# Fitting a helical minibinder to an EF-hand protein

The target, an EF-hand protein from Hexamita inflata, offers a long, mostly nonpolar surface edged with polar and charged groups. A binder must cover that surface closely while finding partners for any polar atoms it buries.

Target sequence: MDRFRRIDQGGKNYIDANDLQVAFSTPASKYPIVGARMLLRLFADGSQMNFEQFVNMSKFIQQVLIAFKRHSPQGMQIAQFRAAIQELGIFIEEQTSISMYQLALDMNNNHFGLLEFQFVVVFLRLGEQLFNSWTGDGDGLLHIGYERMLCLLMWFM

Starting binder, two helices joined by a loop: MRSSSSDVRAAFFRFLESFFKNLLAFLKATGGNPFDFSSEGGREALSAFLRELAEAFQEFEREFRRQ

Computed backbone of the complex, before any changes:
Amino acid sequence: MDRFRRIDQGGKNYIDANDLQVAFSTPASKYPIVGARMLLRLFADGSQMNFEQFVNMSKFIQQVLIAFKRHSPQGMQIAQFRAAIQELGIFIEEQTSISMYQLALDMNNNHFGLLEFQFVVVFLRLGEQLFNSWTGDGDGLLHIGYERMLCLLMWFM
Amino acid sequence: MRSSSSDVRAAFFRFLESFFKNLLAFLKATGGNPFDFSSEGGREALSAFLRELAEAFQEFEREFRRQ
């Protein structure tokens, strides 16, 4: 509860994307608002996160931190990144994981730290959720079209 | 030939890779403001983003239909 109240700027009794962005930013690195919006999509109902949803998100973030620290005592290279995401239950093709790692590296001047790892993991977890939502009803129908896909993804921007 | 469920999933994640790549390039070109189209670089980044995303999504749709 104490952490929830500190992150909830203005005492609204919910956490929004700006609150999350501030909470994950450091003086040296501003966490992308896209990352905060992805967390709300994963754990909140809409754009506002209540206390129970915050607890669930916090448990996930703690798992991410543990996996990062276990696999990156001297920094995280591609092999450690692949092992860490597999520990978190994320199973993707090798080439995709290499591309994601390299893109995140390029984003932060060849630095791959906890924030980069967290951002990529959150992105991949959301991707798994979207894949299941769009294809997982078992009815043989794709429950998304190009226009709605674009509107959804642009919402994160 | 029919696609397996793993082929469809692989195509989906290639689509997400394309989205991630183009999102990062777009944010870099616009200085973190996705709606700043005052520069030629920002307009070109948006055009590339939309074109590449459409192509990757169509590939995913194609694989799904082959299932």
């Amino acid at each position: 509860m104490d952490r929830f109240r500190r992150i909830d700027q203005g005492g609204k009794n919910y956490i929004d994307a700006n609150d999350l962005q501030v909470a994950f930013s450091t003086p040296a690195s501003k966490y992308p608002i896209v990352g905060a919006r992805m967390l709300l999509r994963l754990f909140a109902d809409g754009s506002q996160m209540n206390f129970e949803q915050f607890v669930n998100m916090s448990k996930f973030i703690q798992q991410v931190l543990i996996a990062f620290k276990r696999h990156s005592p001297q920094g995280m290279q591609i092999a450690q990144f692949r092992a860490a995401i597999q520990e978190l239950g994320i199973f993707i093709e090798e080439q995709t994981s290499i591309s994601m790692y390299q893109l995140a590296l390029d984003m932060n001047n060849n630095h791959f730290g906890l924030l980069e790892f967290q951002f990529v993991v959150v992105f991949l977890r959301l991707g798994e959720q979207l894949f299941n939502s769009w294809t997982g009803d078992g009815d043989g129908l794709l429950h998304i079209g190009y226009e709605r896909m674009l509107c959804l993804l642009m919402w994160f921007m | 030939m029919r696609s397996s469920s793993s082929d469809v999933r692989a195509a989906f994640f290639r689509f997400l890779e394309s989205f991630f790549k183009n999102l990062l390039a777009f944010l870099k070109a616009t200085g973190g403001n996705p709606f700043d189209f005052s520069s030629e670089g920002g307009r070109e980044a948006l055009s590339a983003f939309l074109r590449e995303l459409a192509e990757a999504f169509q590939e995913f749709e194609r694989e799904f239909r082959r299932q």

The effects described here are computational: prediction, not an assay, supplies every structure and decides every outcome. Each variant is built on the incumbent, the best design so far, and compared with it. Mutations are always in the binder.

## L16I and L50I

L16I with L50I renders the binder neither more nor less potent in the prediction. In the first helix, I16 keeps leucine's contacts with target F123 and G127. In the second, I50 leaves target L150 and only grazes Y146. These isomer swaps appear tolerable together, but neither is kept.

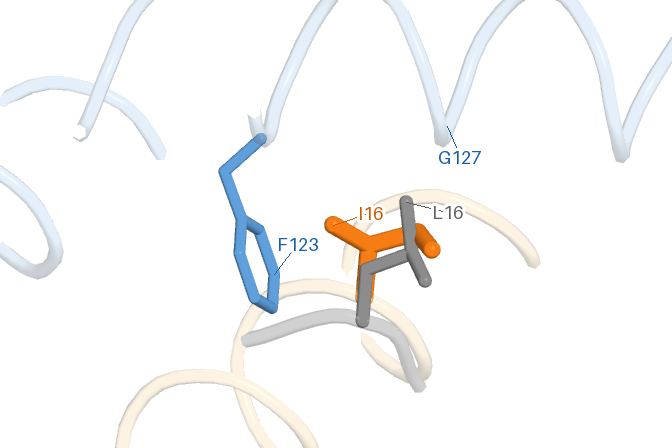
L16I beside target F123 and G127, with the old side chain gray, the new one orange and target residues blue. These views use one predicted model apiece and draw its polar contacts as dashes; only those that persist from model to model count as bonds in the text.

## L50M and F64K

Applied to this binder, L50M and F64K yield a looser predicted binder. M50 trades target L150 for L153. Near the second helix's end, F64 rests against target T135, G140, L141 and L142, whereas K64 merely brushes L142 and I144, and the pose shifts. Losing the ring is a plausible cause, though the mutations are not separated.

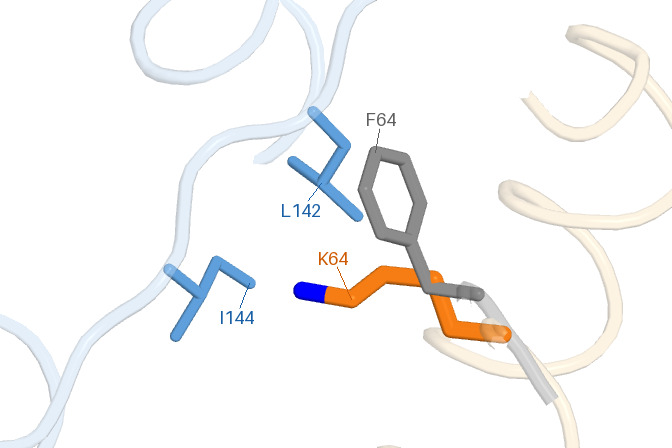
F64K near target L142 and I144, with the old binder overlaid on the new pose.

## F60S

Relative to the incumbent, F60S makes a poorer predicted binder. F60, in the second helix, lies against target L142, while the small, polar serine holds no lasting contact. Distant contacts with target L153 and M157 also go, suggesting that this ring helps seat the whole binder.

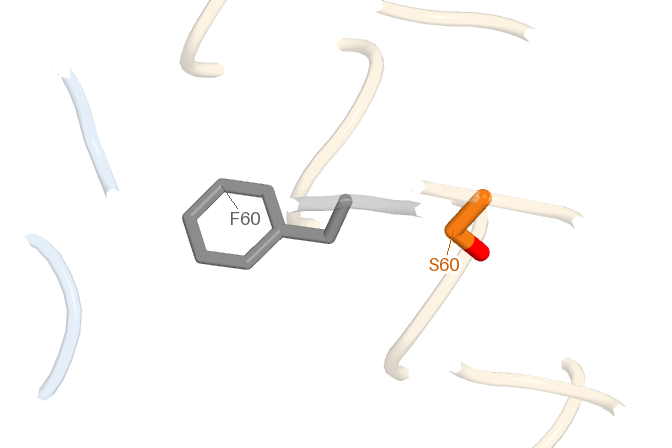
F60S, with the old binder overlaid on the new pose and no target residue near enough to draw.

## F13I and K21W

F13I with K21W renders the binder far less potent in the prediction. In the incumbent's first helix, F13 meets target I92, L124 and E128, and K21 meets L103. The variant cannot be placed reliably, so contacts cannot tell us which mutation does the harm.

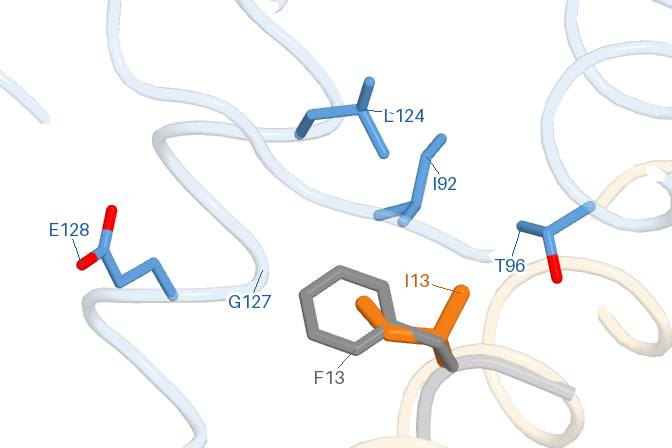
F13I among target I92, T96, L124, G127 and E128.

## F15G and L16N

F15G and L16N together yield a much looser predicted binder, with no dependable pose. Glycine removes the ring that meets target W134 and M149, and it favors helices poorly. Asparagine puts a polar amide where leucine covers target F123 and G127. Either could undermine the middle of the first helix.

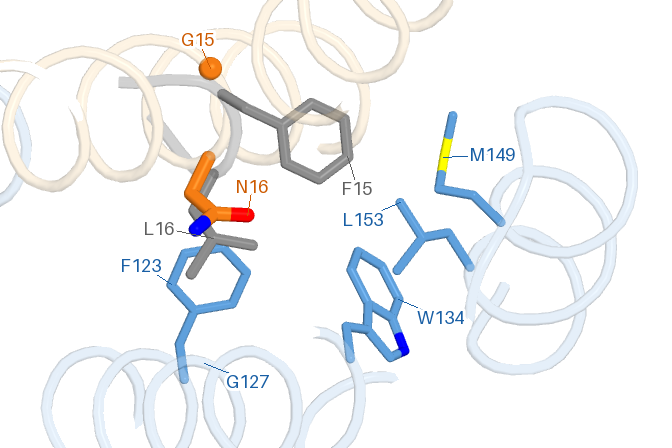
F15G and L16N overlaid on the earlier pose, near target F123, G127, W134, M149 and L153.

## L27I and P34E

Relative to the incumbent, L27I and P34E make a better predicted binder. L27, late in the first helix, has no stable target contact, but I27 reaches target P32, V34, M107 and F119. In the loop, E34 exchanges proline's contact with target M157 for a salt bridge to R37. Binder G32 also gains backbone hydrogen bonds to target Q21 and I33. Both packing and charge pairing may contribute, and both mutations are carried forward.

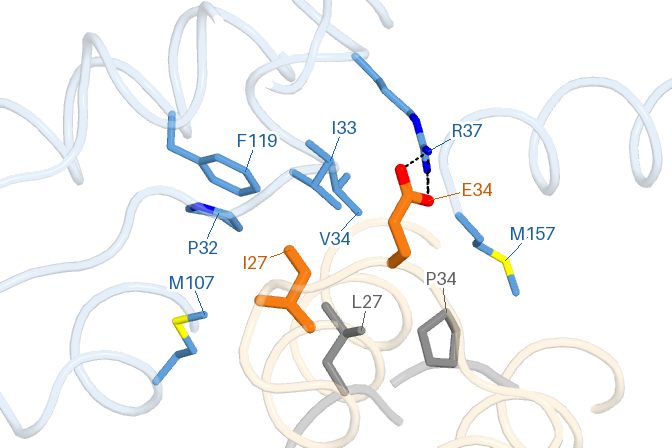
L27I and P34E with target P32, I33, V34, R37, M107, F119 and M157.

## F15W

F15W renders the binder less potent in the prediction. The larger ring keeps target M149 and reaches L152 but loses W134, as does binder F57. Tryptophan apparently fits less well beside the target's own tryptophan.

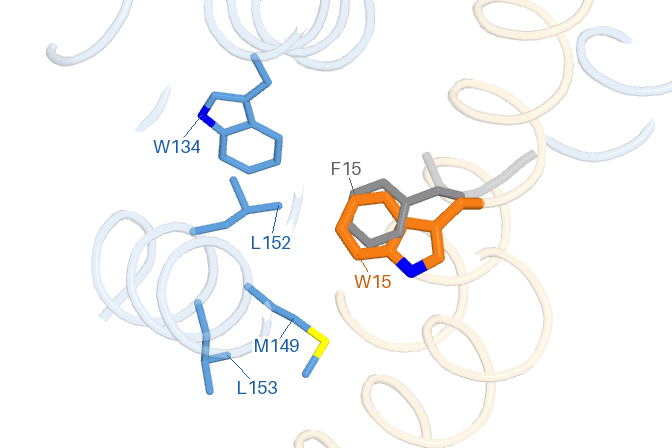
F15W near target W134, M149, L152 and L153.

## F57L and F60W

Applied to this binder, F57L and F60W yield a looser predicted binder. In the second helix, L57 retains target I144, G145 and M149 but gives up W134 and Y146. W60 keeps target L142 and swaps W134 for I144. The lost aromatic packing may explain the decline, without singling out either mutation.

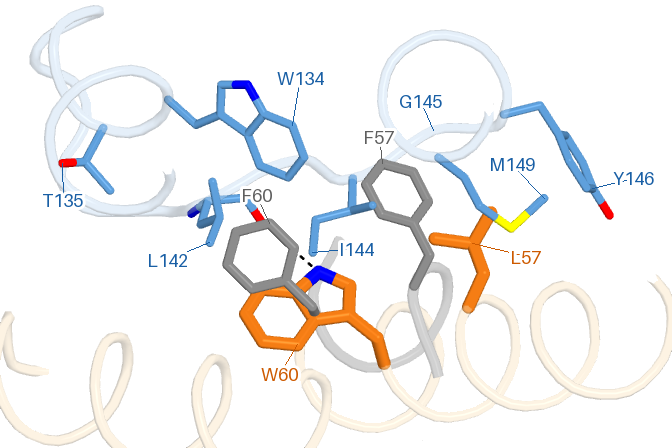
F57L and F60W with target W134, T135, L142, I144, G145, Y146 and M149.

## F12Y and L16R

Relative to the incumbent, F12Y and L16R make a far poorer predicted binder, whose placement is uncertain. F12 lies against target G127, L130, F131 and W134, and L16 against F123 and G127. The mutations bring a hydroxyl and a positive charge to this nonpolar patch, and burying either without a partner could be costly.

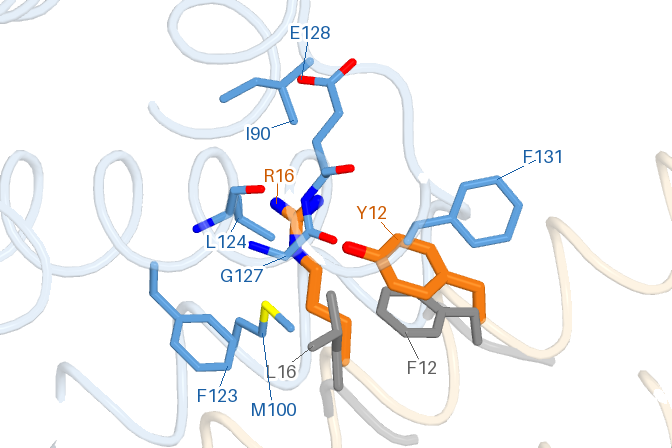
F12Y and L16R overlaid on the earlier pose, near target F123, L124, G127, E128 and F131.

## F15L

F15L renders the binder far less potent in the prediction. Leucine still touches target M149, but both it and binder F57 lose W134. Since smaller and larger replacements each forfeit that contact, position 15 seems to need phenylalanine's shape as well as its hydrophobicity.

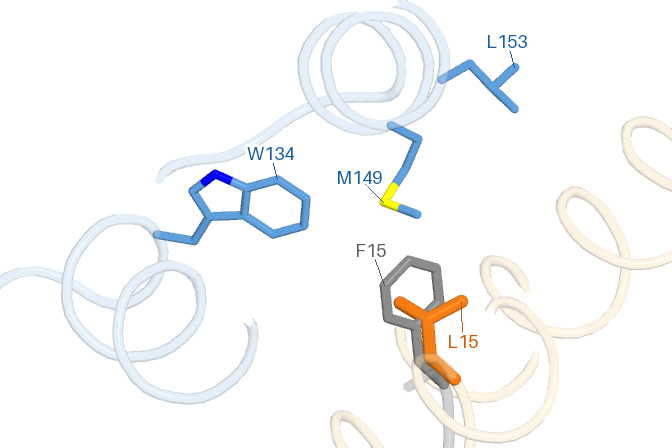
F15L beside target W134, M149 and L153.

## L24V

Applied to this binder, L24V yields a tighter predicted binder. Valine preserves leucine's contacts with target L103 and M107. One helical turn away, binder K28 gains a salt bridge to target D106, and binder F15 now reaches L153. The shorter side chain may let the first helix settle closer. V24 joins the incumbent.

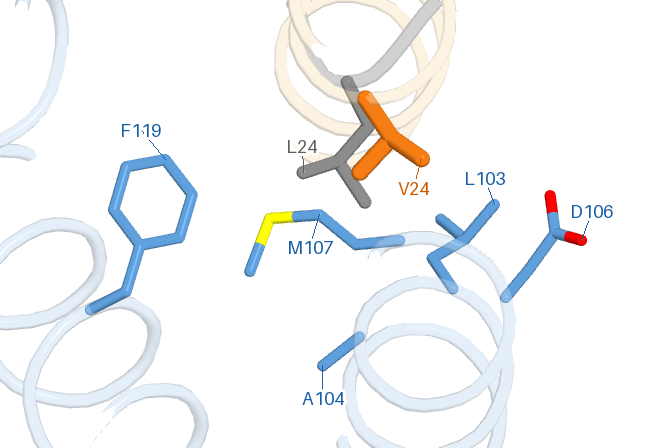
L24V with target L103, A104, D106, M107 and F119.

## F60Y

Relative to the incumbent, F60Y makes a far poorer predicted binder. F60 touches target T135 and L142, whereas Y60 hydrogen-bonds to the L142 backbone and leans on I144. Meanwhile, binder F15 loses target W134 and M149. The new bond seems to come at the expense of central packing.

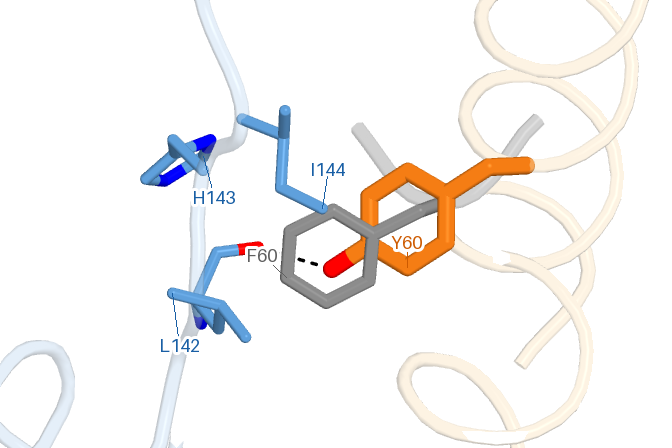
F60Y near target L142, H143 and I144, with the old binder overlaid on the new pose.

## F13S and E17T

F13S with E17T leaves predicted potency about where it was. S13 gives up target I92 and only skims T96. T17 loses glutamate's hydrogen bond to target T96, keeping just faint contacts nearby. This edge of the first helix appears forgiving, which casts suspicion on K21W in the earlier pair without proving it responsible. The incumbent stands.

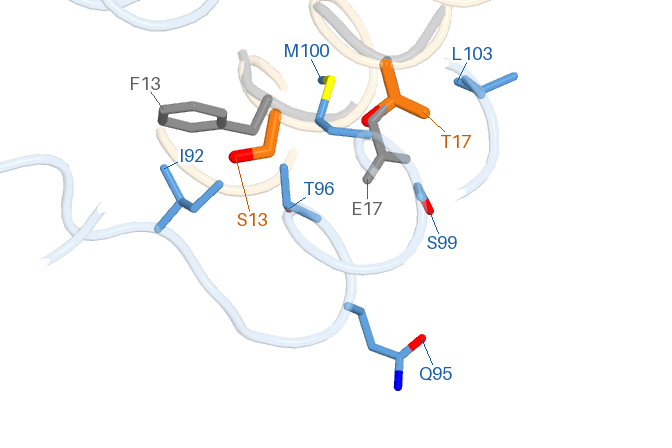
F13S and E17T near target I92, Q95, T96, S99, M100 and L103.

## R9I and K28W

R9I and K28W together yield a much looser predicted binder that lacks a trustworthy pose. At opposite ends of the first helix, R9 hydrogen-bonds to the target F91 backbone and touches F131, while K28 pairs with D106 and touches M107. The replacements remove both positive charges, though their separate costs are unknown.

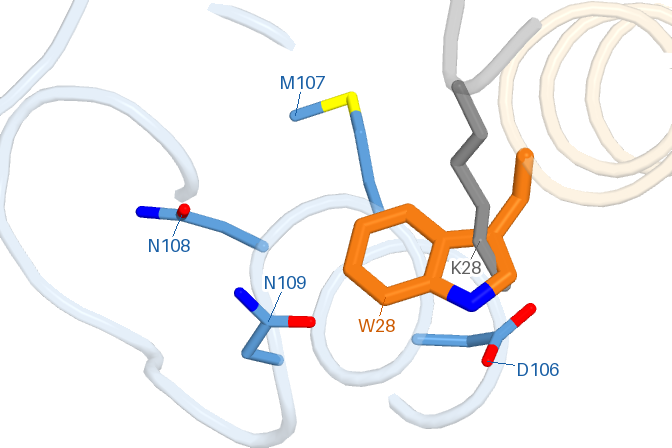
K28W overlaid on the earlier pose, near target D106, M107, N108 and N109.

## L16Y and F20L

Relative to the incumbent, L16Y and F20L make a better predicted binder. Y16 keeps the packing against target F123 and G127 and adds hydrogen bonds to their backbones. One turn along, L20 retains phenylalanine's contacts with target M100, L103, F119 and F123. Tyrosine plausibly succeeds by combining a nonpolar ring with a satisfied hydroxyl, and the smaller leucine may give it room. Both are carried forward, and the credit belongs to the pair.

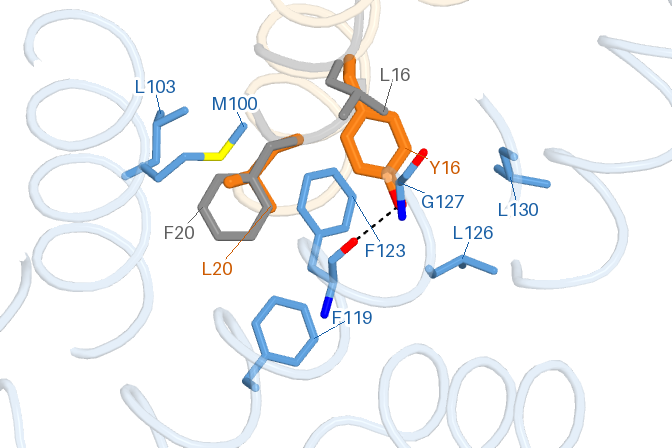
L16Y and F20L with target M100, L103, F119, F123, L126, G127 and L130.

## N33G and F60Y

N33G with F60Y renders the binder far less potent in the prediction. In the loop, G33 replaces asparagine's hydrogen bond to target K30 with a backbone bond to R37. Y60 again bonds to the target L142 backbone, and binder F15 again loses W134 and M149. This repeats the behavior of F60Y alone, making tyrosine the likelier cause.

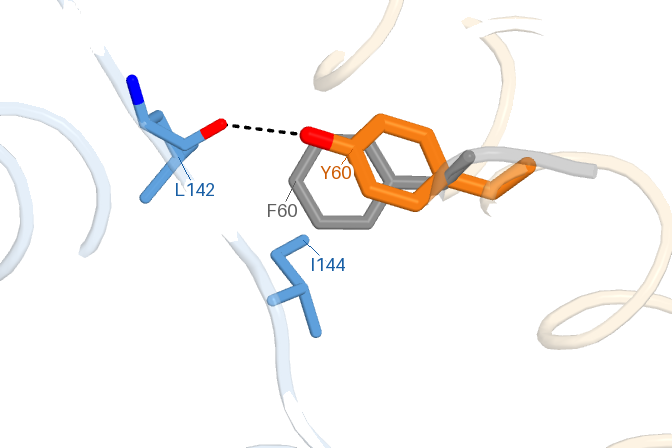
F60Y near target L142 and I144, with the old binder overlaid on the new pose.

## What this target wants from a binder

The best design carries L16Y, F20L, L24V, L27I and P34E. It is predicted to bind far better than the starting design, and its interface is modelled with confidence.

Final sequence: MRSSSSDVRAAFFRFYESFLKNLVAFIKATGGNEFDFSSEGGREALSAFLRELAEAFQEFEREFRRQ

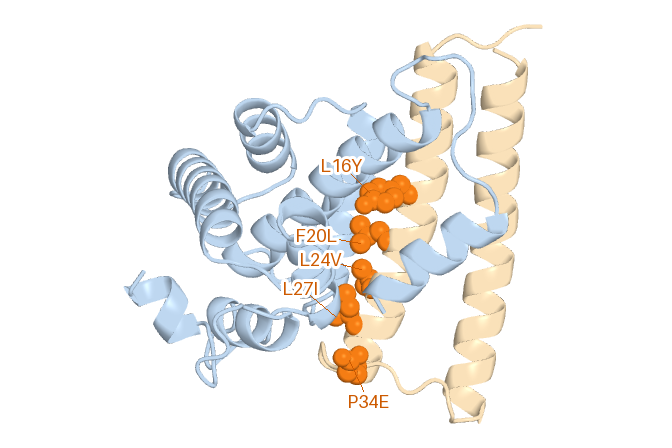
The final complex, with the target pale blue, the binder pale orange and the mutated side chains as orange spheres.

The predictions favor an aromatic cluster around target W134, L142 and M149. The case for phenylalanine is clearest at binder positions 15 and 60, where single mutations test it. Support for binder F12, F57 and F64 comes from their contacts and from paired mutations.

Along the first helix, they favor Y16 together with L20 against target F123, then compact, branched V24 and I27 against target M107. At the rim, they favor keeping partnered charges: binder R9 at the target F91 backbone, K28 at target D106 and E34 at target R37. Binder positions 13 and 17 appear more permissive.

The changes to avoid, on this computed evidence, are resizing binder F15, replacing F60 and, more tentatively, putting asparagine or arginine at position 16. A new hydrogen bond seems worthwhile where the surrounding packing survives, as with Y16, and a poor trade where that packing is disturbed, as with Y60.